Reading a nanobody interface on an Hpt domain

The nanobody covers a mostly helical face of an Hpt domain-containing protein from Flavobacterium. Leucines and a valine form a greasy patch there, bordered by charged and polar side chains. All structures and effects described here are predicted, and none rests on a binding measurement.

Target sequence: MKEIPNLEYINQLSKANLELKKRLITVLKTEFPNEVKIYETNMASYHYKEAAENVHKLKHKIALLGLEKGYDITRNFEEQLKKDRNESQGEFEKILINIKIFLDKL

Starting nanobody: EVQLVESGGGVVQPGGSLRLSCVASRISDSLDLKAWYRQTPGNQRDWLATILGSDTKSYADSVKGRFTVSRDNAKNTVYLQMNSLRPEDTALYYCRDELYGYWGQGTLVTVSS

In silico complex, binder last:
């Protein structure tokens, strides 16, 4: 089944508290673009250990957006980068594109 | 891996106060979302309060005004201050990492004359 970013988990965690929901969405919209740019800079410079830290932070946003398969891909990619490997880079970056598209429509 | 350890439970008279602590094994980022739940025998765990690492707080109606959640990032600790305790507050109290669904082992609060 195709997995897409969504707010179902954020709604569950917010427990109908509008302020909490808005805060979670604000964190996503504010932090995600900057974290992606830092990630891209580190990957372009082959600084894979630094990129792993960027991927670690993005992993939390991926989880919050309900992407269970995306989370597993991201966890594996983080571990690859710690070992100076990058086999899952393409799969990971597709997840980032899908999140960007989703967040832009909010 | 995140581990959660609750403490501070005990026996207290009606109208009394207790402060529960939940020590996490590591600090999360701006998405650190911790919650307190409680459970009486034979019942589901009831949500009580949530705190987001940016100090955004939310409470269940049953405890609003009596319970306050807070955090100390330097100690990796989330607190539940419980005031004006009633016998119906007697329960096992759990800390939960909401983003990933990890539970602590619980701390017992007994409110009795």
């Amino acid at each position: 089944m195709k997995e897409i970013p969504n707010l179902e988990y954020i709604n569950q965690l917010s427990k109908a508290n509008l302020e909490l929901k808005k805060r979670l969405i604000t964190v996503l919209k504010t932090e995600f673009p900057n974290e992606v740019k830092i990630y891209e800079t580190n990957m372009a410079s082959y600084h894979y250990k630094e990129a792993a830290e960027n991927v670690h932070k993005l992993k939390h946003k991926i989880a919050l957006l309900g992407l269970e398969k995306g989370y597993d891909i991201t966890r594996n990619f983080e571990e690859q980068l710690k070992k100076d490997r990058n086999e899952s880079q393409g799969e990971f970056e597709k997840i980032l594109i899908n999140i960007k598209i989703f967040l832009d429509k909010l | 891996e995140v581990q959660l350890v609750e403490s501070g439970g005990g026996v207290v008279q009606p109208g009394g106060s207790l402060r529960l602590s939940c020590v996490a094994s590591r600090i999360s980022d701006s998405l650190d979302l911790k919650a307190w739940y409680r459970q009486t025998p034979g019942n589901q765990r009831d949500w009580l309060a949530t705190i987001l690492g940016s100090d955004t707080k939310s409470y269940a109606d049953s405890v609003k005004g009596r319970f306050t959640v807070s955090r100390d990032n330097a100690k990796n600790t989330v607190y539940l201050q419980m005031n004006s305790l009633r016998p119906e507050d007697t329960a096992l109290y759990y800390c939960r990492d909401e983003l990933y669904g990890y539970w602590g082992q619980g701390t017992l609060v007994t409110v009795s004359s």

Numbering runs sequentially along each chain, without an antibody scheme. Every swap is in the binder, and each round is compared with the baseline, the best design so far. Swaps carry forward only when they improve on it.

What do L31->F, S54->R and L99->N do to the starting design?

Prediction: The effect is strongly negative, with no reliable binding pose. Binder L31 in CDR1 and L99 in CDR3 both lie against target H60 and L64 in the baseline. A bulky ring and a polar amide may suit that patch poorly.

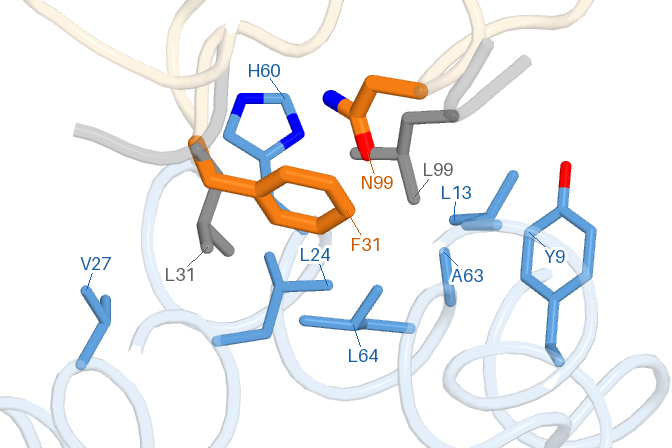
L31->F and L99->N are overlaid on the baseline pose, with old side chains gray, new ones orange and target residues, including H60 and L64, blue. In every panel, a dashed line is a polar contact in that particular model; the description keeps to bonds found in a majority of the models.

What about D29->N with S54->R?

Prediction: A large negative effect leaves the binder's placement uncertain. Binder D29 only grazes target H60, and binder S54 has no stable partner, so the contacts do not explain this.

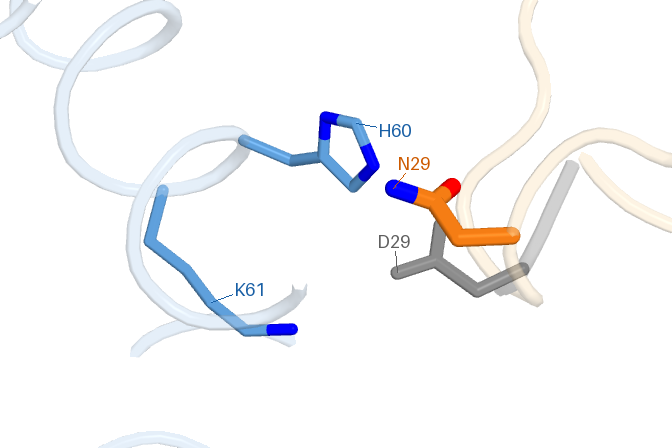
D29->N is overlaid on the baseline pose near target H60 and K61.

How do L52->Q and S54->N fare in CDR2?

Prediction: The result is strongly negative, and no clear pose emerges. Binder L52 normally nestles against target L20, R23 and L24, where a polar glutamine plausibly fits worse than leucine.

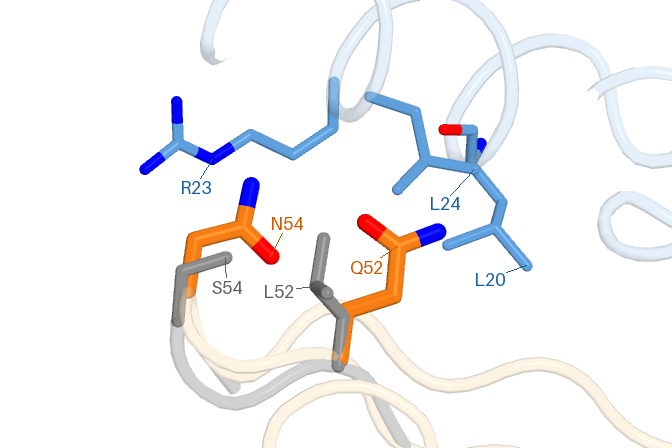
L52->Q and S54->N appear on the baseline pose beside target L20, R23 and L24.

What follows from S58->Y and Y100->M?

Prediction: The effect is heavily negative, without a dependable pose. In the baseline, binder S58 hydrogen-bonds to target N17, and binder Y100 to target H60. Tyrosine may crowd the first site, while methionine lacks a hydroxyl for the second.

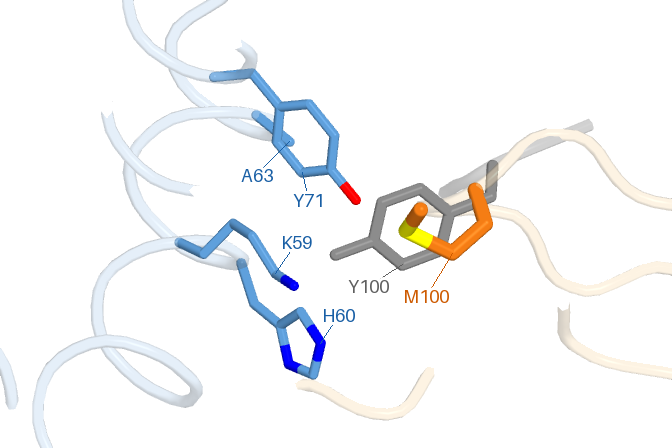
Y100->M is shown with target H60 and Y71.

How does the design respond to L33->F, L52->D and K57->T?

Prediction: The response is strongly negative, and the pose is unresolved. Binder L33 and L52 ordinarily share target L20, while binder K57 just brushes target N17. Burying aspartate's charge among leucines is a likely cost.

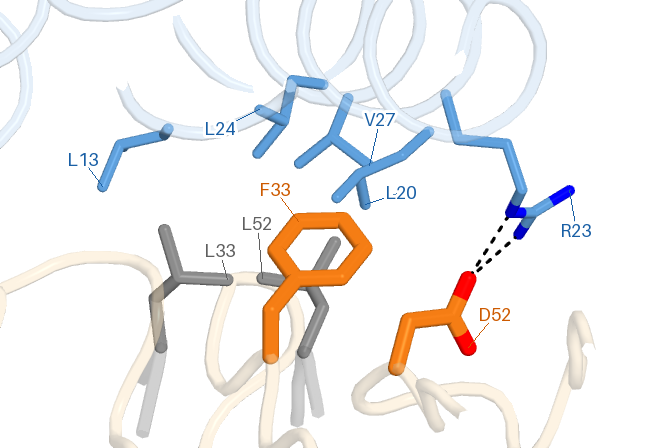
L52->D and L33->F are shown with target L13, L20 and L24.

What happens with L31->I, D32->N and K34->R in CDR1?

Prediction: This round is sharply negative, with no trustworthy placement. Only binder L31 has steady target partners, including V27 and L64. The other swaps might disturb the loop itself, so isoleucine cannot be singled out.

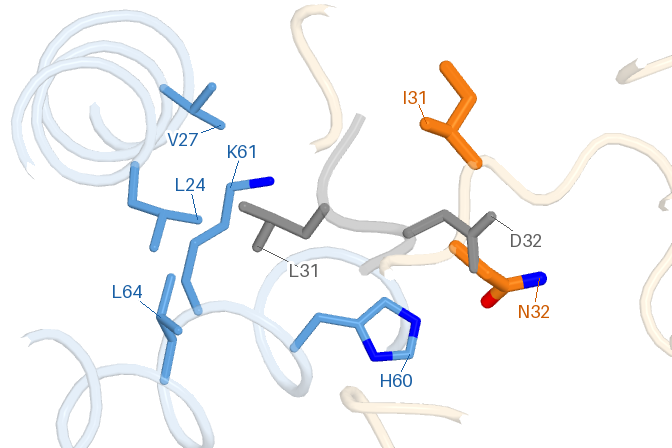
L31->I and D32->N are laid onto the baseline pose near target V27 and L64.

Where do L52->A, T56->Q and L99->M lead?

Prediction: They have a large negative effect and give no settled pose. Binder L52 and T56 cover target L20 in the baseline. Alanine may leave a gap there, and methionine may fit target L64 less snugly than binder L99 does.

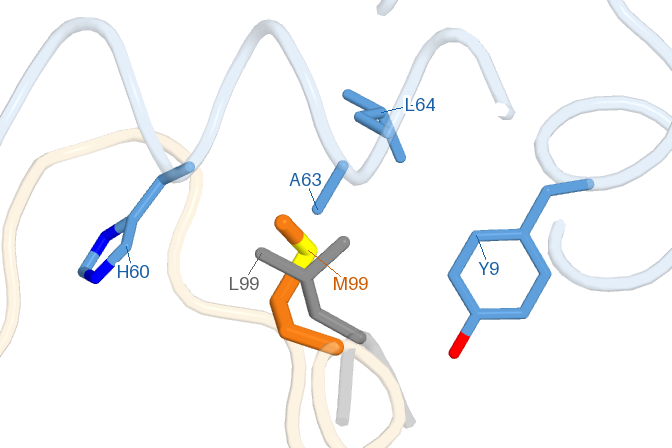
L99->M is shown with target Y9, H60, A63 and L64.

What comes of T56->L, S58->H and E98->W?

Prediction: The outcome is strongly negative, with the pose in doubt. Tryptophan cannot keep binder E98's salt bridge to target K15, and the larger CDR2 side chains may crowd target N17 and L20.

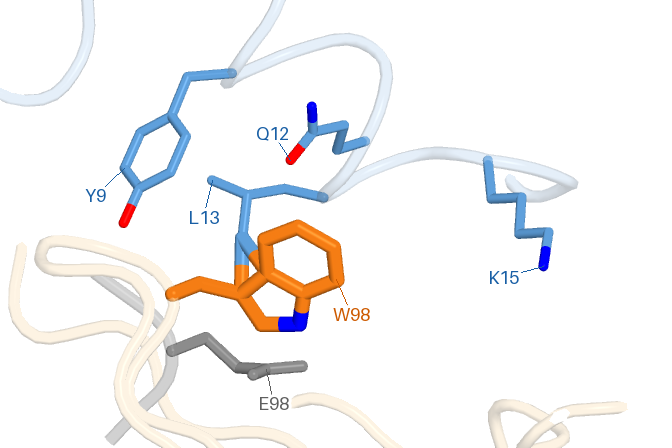
E98->W is shown with target Y9, L13 and K15.

What if S30->D accompanies D32->N and K34->R?

Prediction: The effect is large and negative, with no convincing pose. Binder S30 hydrogen-bonds to target E31, which aspartate could repel. However, D32->N and K34->R also appear in an earlier losing round and may be responsible.

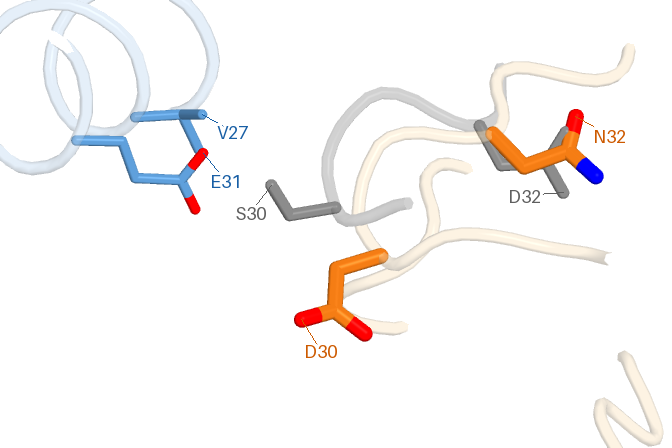
S30->D and D32->N are overlaid on the baseline pose by target V27 and E31.

How do T56->L and Y100->I compare with the baseline?

Prediction: The effect is negative. Binder L56 keeps target L20 and reaches target E19 and R23, but binder I100 loses target H60 and only skims target Y71. Binder E98 gains packing on target L13 yet loses its salt bridge, and binder L99 loses its backbone hydrogen bond to target Y9. The added packing apparently cannot repay these losses.

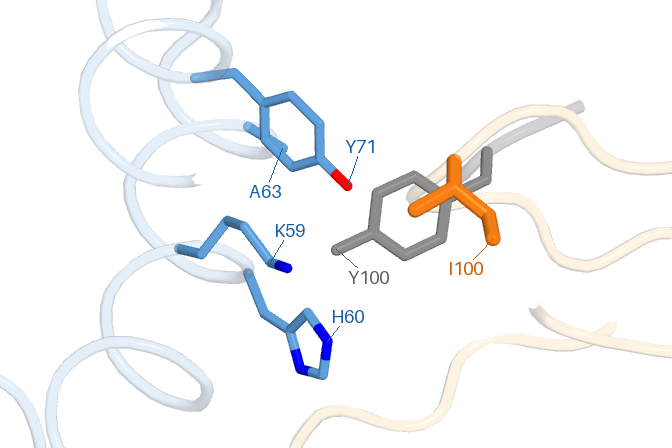
Y100->I is shown with target H60 and Y71.

What do L31->I, S58->N and G101->R bring?

Prediction: The effect is positive, making this the new baseline. The pose shifts, and binder I31 trades target H60 and L64 for L28 while keeping V27 and K61. Binder N58 retains the bond to target N17 and adds one to the backbone of target S14. Where glycine had no steady contact, binder R101 lies against target Y9 and hydrogen-bonds to the backbone of target A63.

Elsewhere, binder D29 pairs with target K61 but nears the like-charged target E35, and binder Y37 and E98 lose their bonds to target K15. No single swap can take the credit.

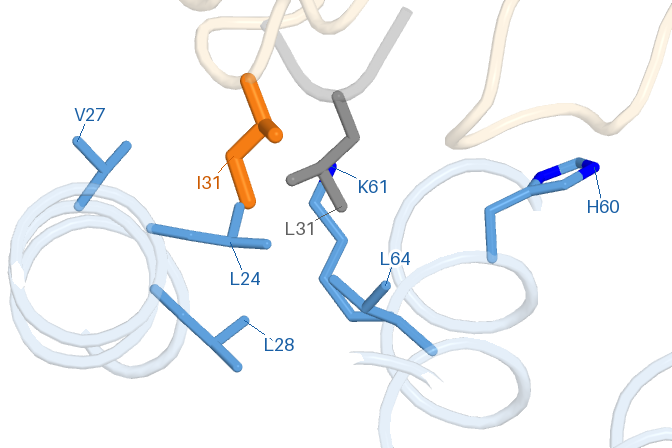
L31->I is shown with target V27, L28, H60, K61 and L64.

How do the aromatic swaps D55->Y, T56->Y and R101->F fare?

Prediction: They are strongly negative, leaving no reliable pose. Binder D55's salt bridge to target R23 cannot survive, and phenylalanine cannot donate arginine's hydrogen bonds. These sites may need polar partners.

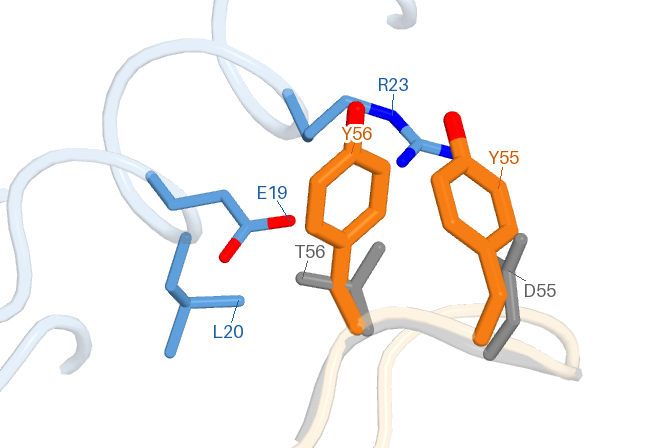
T56->Y and D55->Y appear on the baseline pose near target E19, L20 and R23.

What about S28->T, L52->I and L99->H?

Prediction: A large negative effect comes with an uncertain placement. Binder S28 bonds to target K57 through backbone, which threonine could preserve. Likelier costs are a reshaped side chain against target L20 and L24, and a polar ring against target L64.

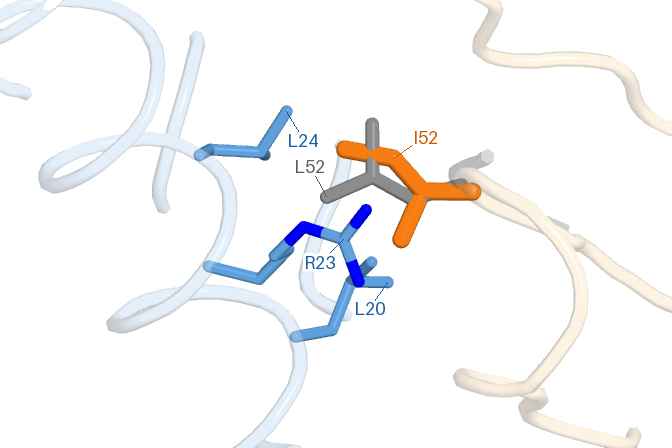
L52->I is shown with target L20, R23 and L24.

What results from S30->D with S54->P?

Prediction: The effect is strongly positive, and both swaps join the baseline. Binder position 30 exchanges its hydrogen bond to target E31 for a salt bridge with target K61. Binder D29 switches from target K61 to K57, escaping target E35. Binder I31 trades target K61 for E31, and binder L33 gains target L24.

Better charge pairing is a plausible cause, though binder P54, which only grazes target R23, may help by stiffening CDR2. S30->D earlier belonged to a losing set, so its companions or the shifted pose seem to matter.

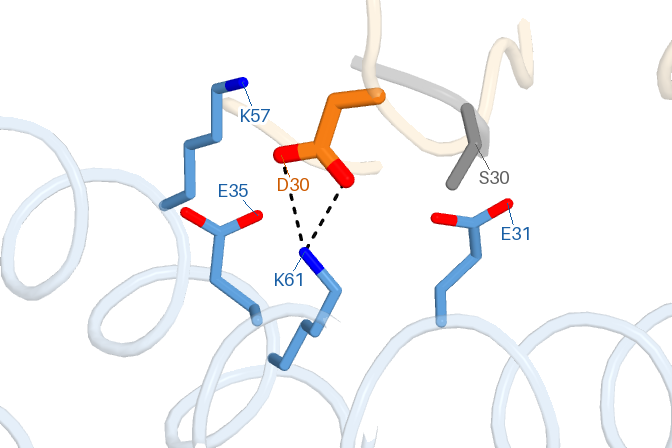
S30->D is shown with target E31, E35, K57 and K61.

What happens with L52->I and Y100->F?

Prediction: The result is sharply negative, with no clear pose. Binder Y100, resting on target H60, sheds only a hydroxyl, and binder L52 merely moves its branch point. Exact shape may matter beside target L20 and L24, but either swap could be responsible.

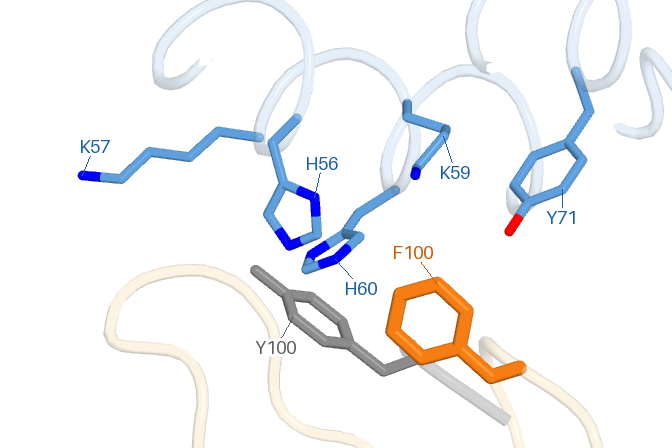
Y100->F is shown with target H56, H60 and Y71.

Where do T56->V, K57->T and L99->V take the design?

Prediction: The effect is strongly negative. Binder V56 adds packing on target E19 but loses threonine's hydrogen bond to target R23. The shorter binder V99 scarcely reaches target H60 and L64, while binder position 57 stays marginal. The missing bond and looser packing probably account for the drop.

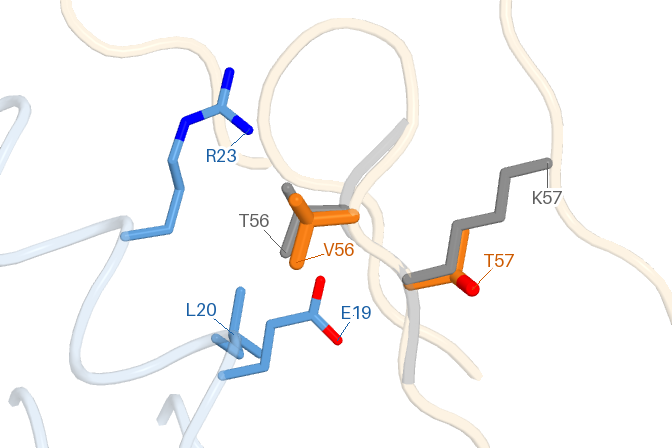
T56->V and K57->T are shown with target E19, L20 and R23.

What do D29->K, I31->W and R101->I do?

Prediction: Their effect is heavily negative, and the pose is unresolved. Lysine puts a positive charge where binder D29 pairs with target K57. Tryptophan may overfill the space by target V27 and L28, and isoleucine cannot reproduce binder R101's hydrogen bonds.

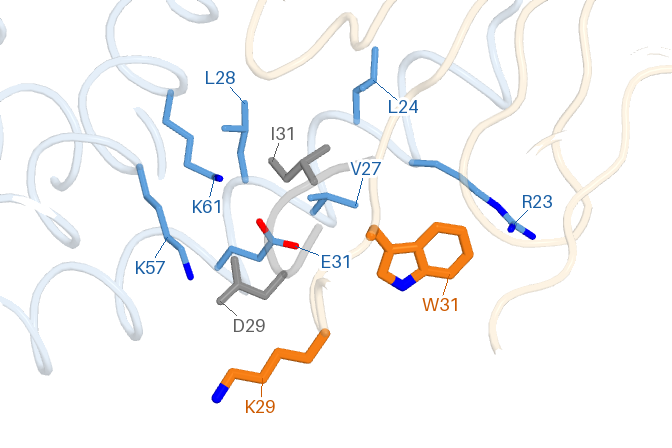
I31->W and D29->K are shown with target V27, L28 and K57.

How do I31->L, L52->V and D55->R fare?

Prediction: The outcome is strongly negative, without a dependable pose. Valine may fall short of target L20 and L24, and arginine may repel target R23. Leucine at binder position 31 is tolerated in the starting pose, but its role here is unclear.

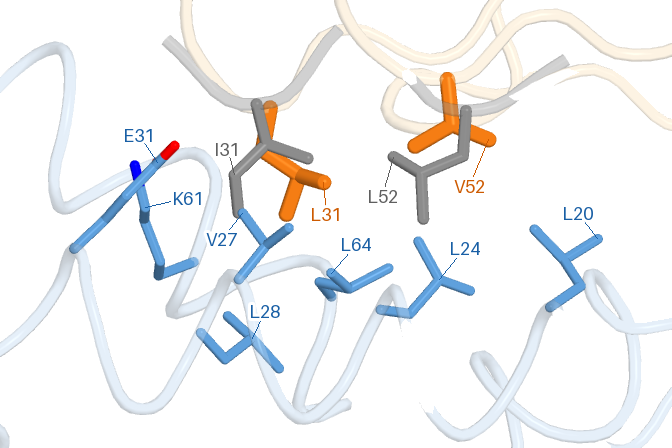
I31->L and L52->V are shown with target L20, L24, V27 and L28.

The best design carries S30->D, L31->I, S54->P, S58->N and G101->R, and its predicted gain over the start is large.

Final nanobody: EVQLVESGGGVVQPGGSLRLSCVASRISDDIDLKAWYRQTPGNQRDWLATILGPDTKNYADSVKGRFTVSRDNAKNTVYLQMNSLRPEDTALYYCRDELYRYWGQGTLVTVSS

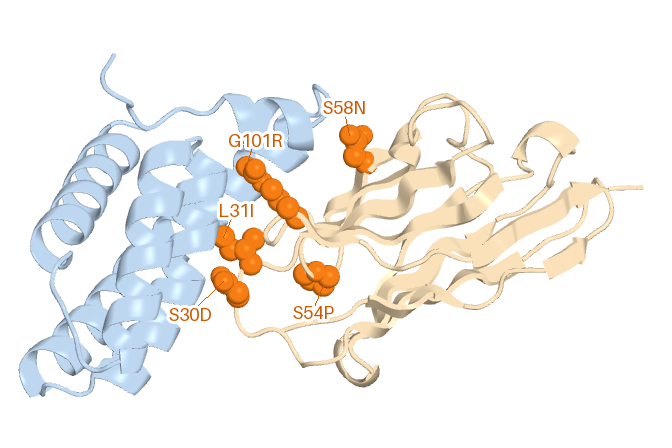
The final complex shows the target in pale blue and the binder in pale orange, with side chains changed from the start as orange spheres.

The predictions favor a closely fitted hydrophobic center: binder I31 against target V27 and L28, binder L33 and L52 against target L24, and binder L99 against target H60 and L64, with binder Y100 also on that histidine. Around it, they favor acidic binder D29 and D30 facing target K57 and K61. They also favor hydrogen bonds from binder T56 to target R23, binder N58 to target S14 and N17, and binder R101 to target Y9 and A63.

They disfavor replacing binder L52, L99 or Y100, even conservatively, along with large rings at binder position 31, a positive charge at 29, and the pair D32->N and K34->R. Because swaps always come in groups, each preference for a single position remains an inference.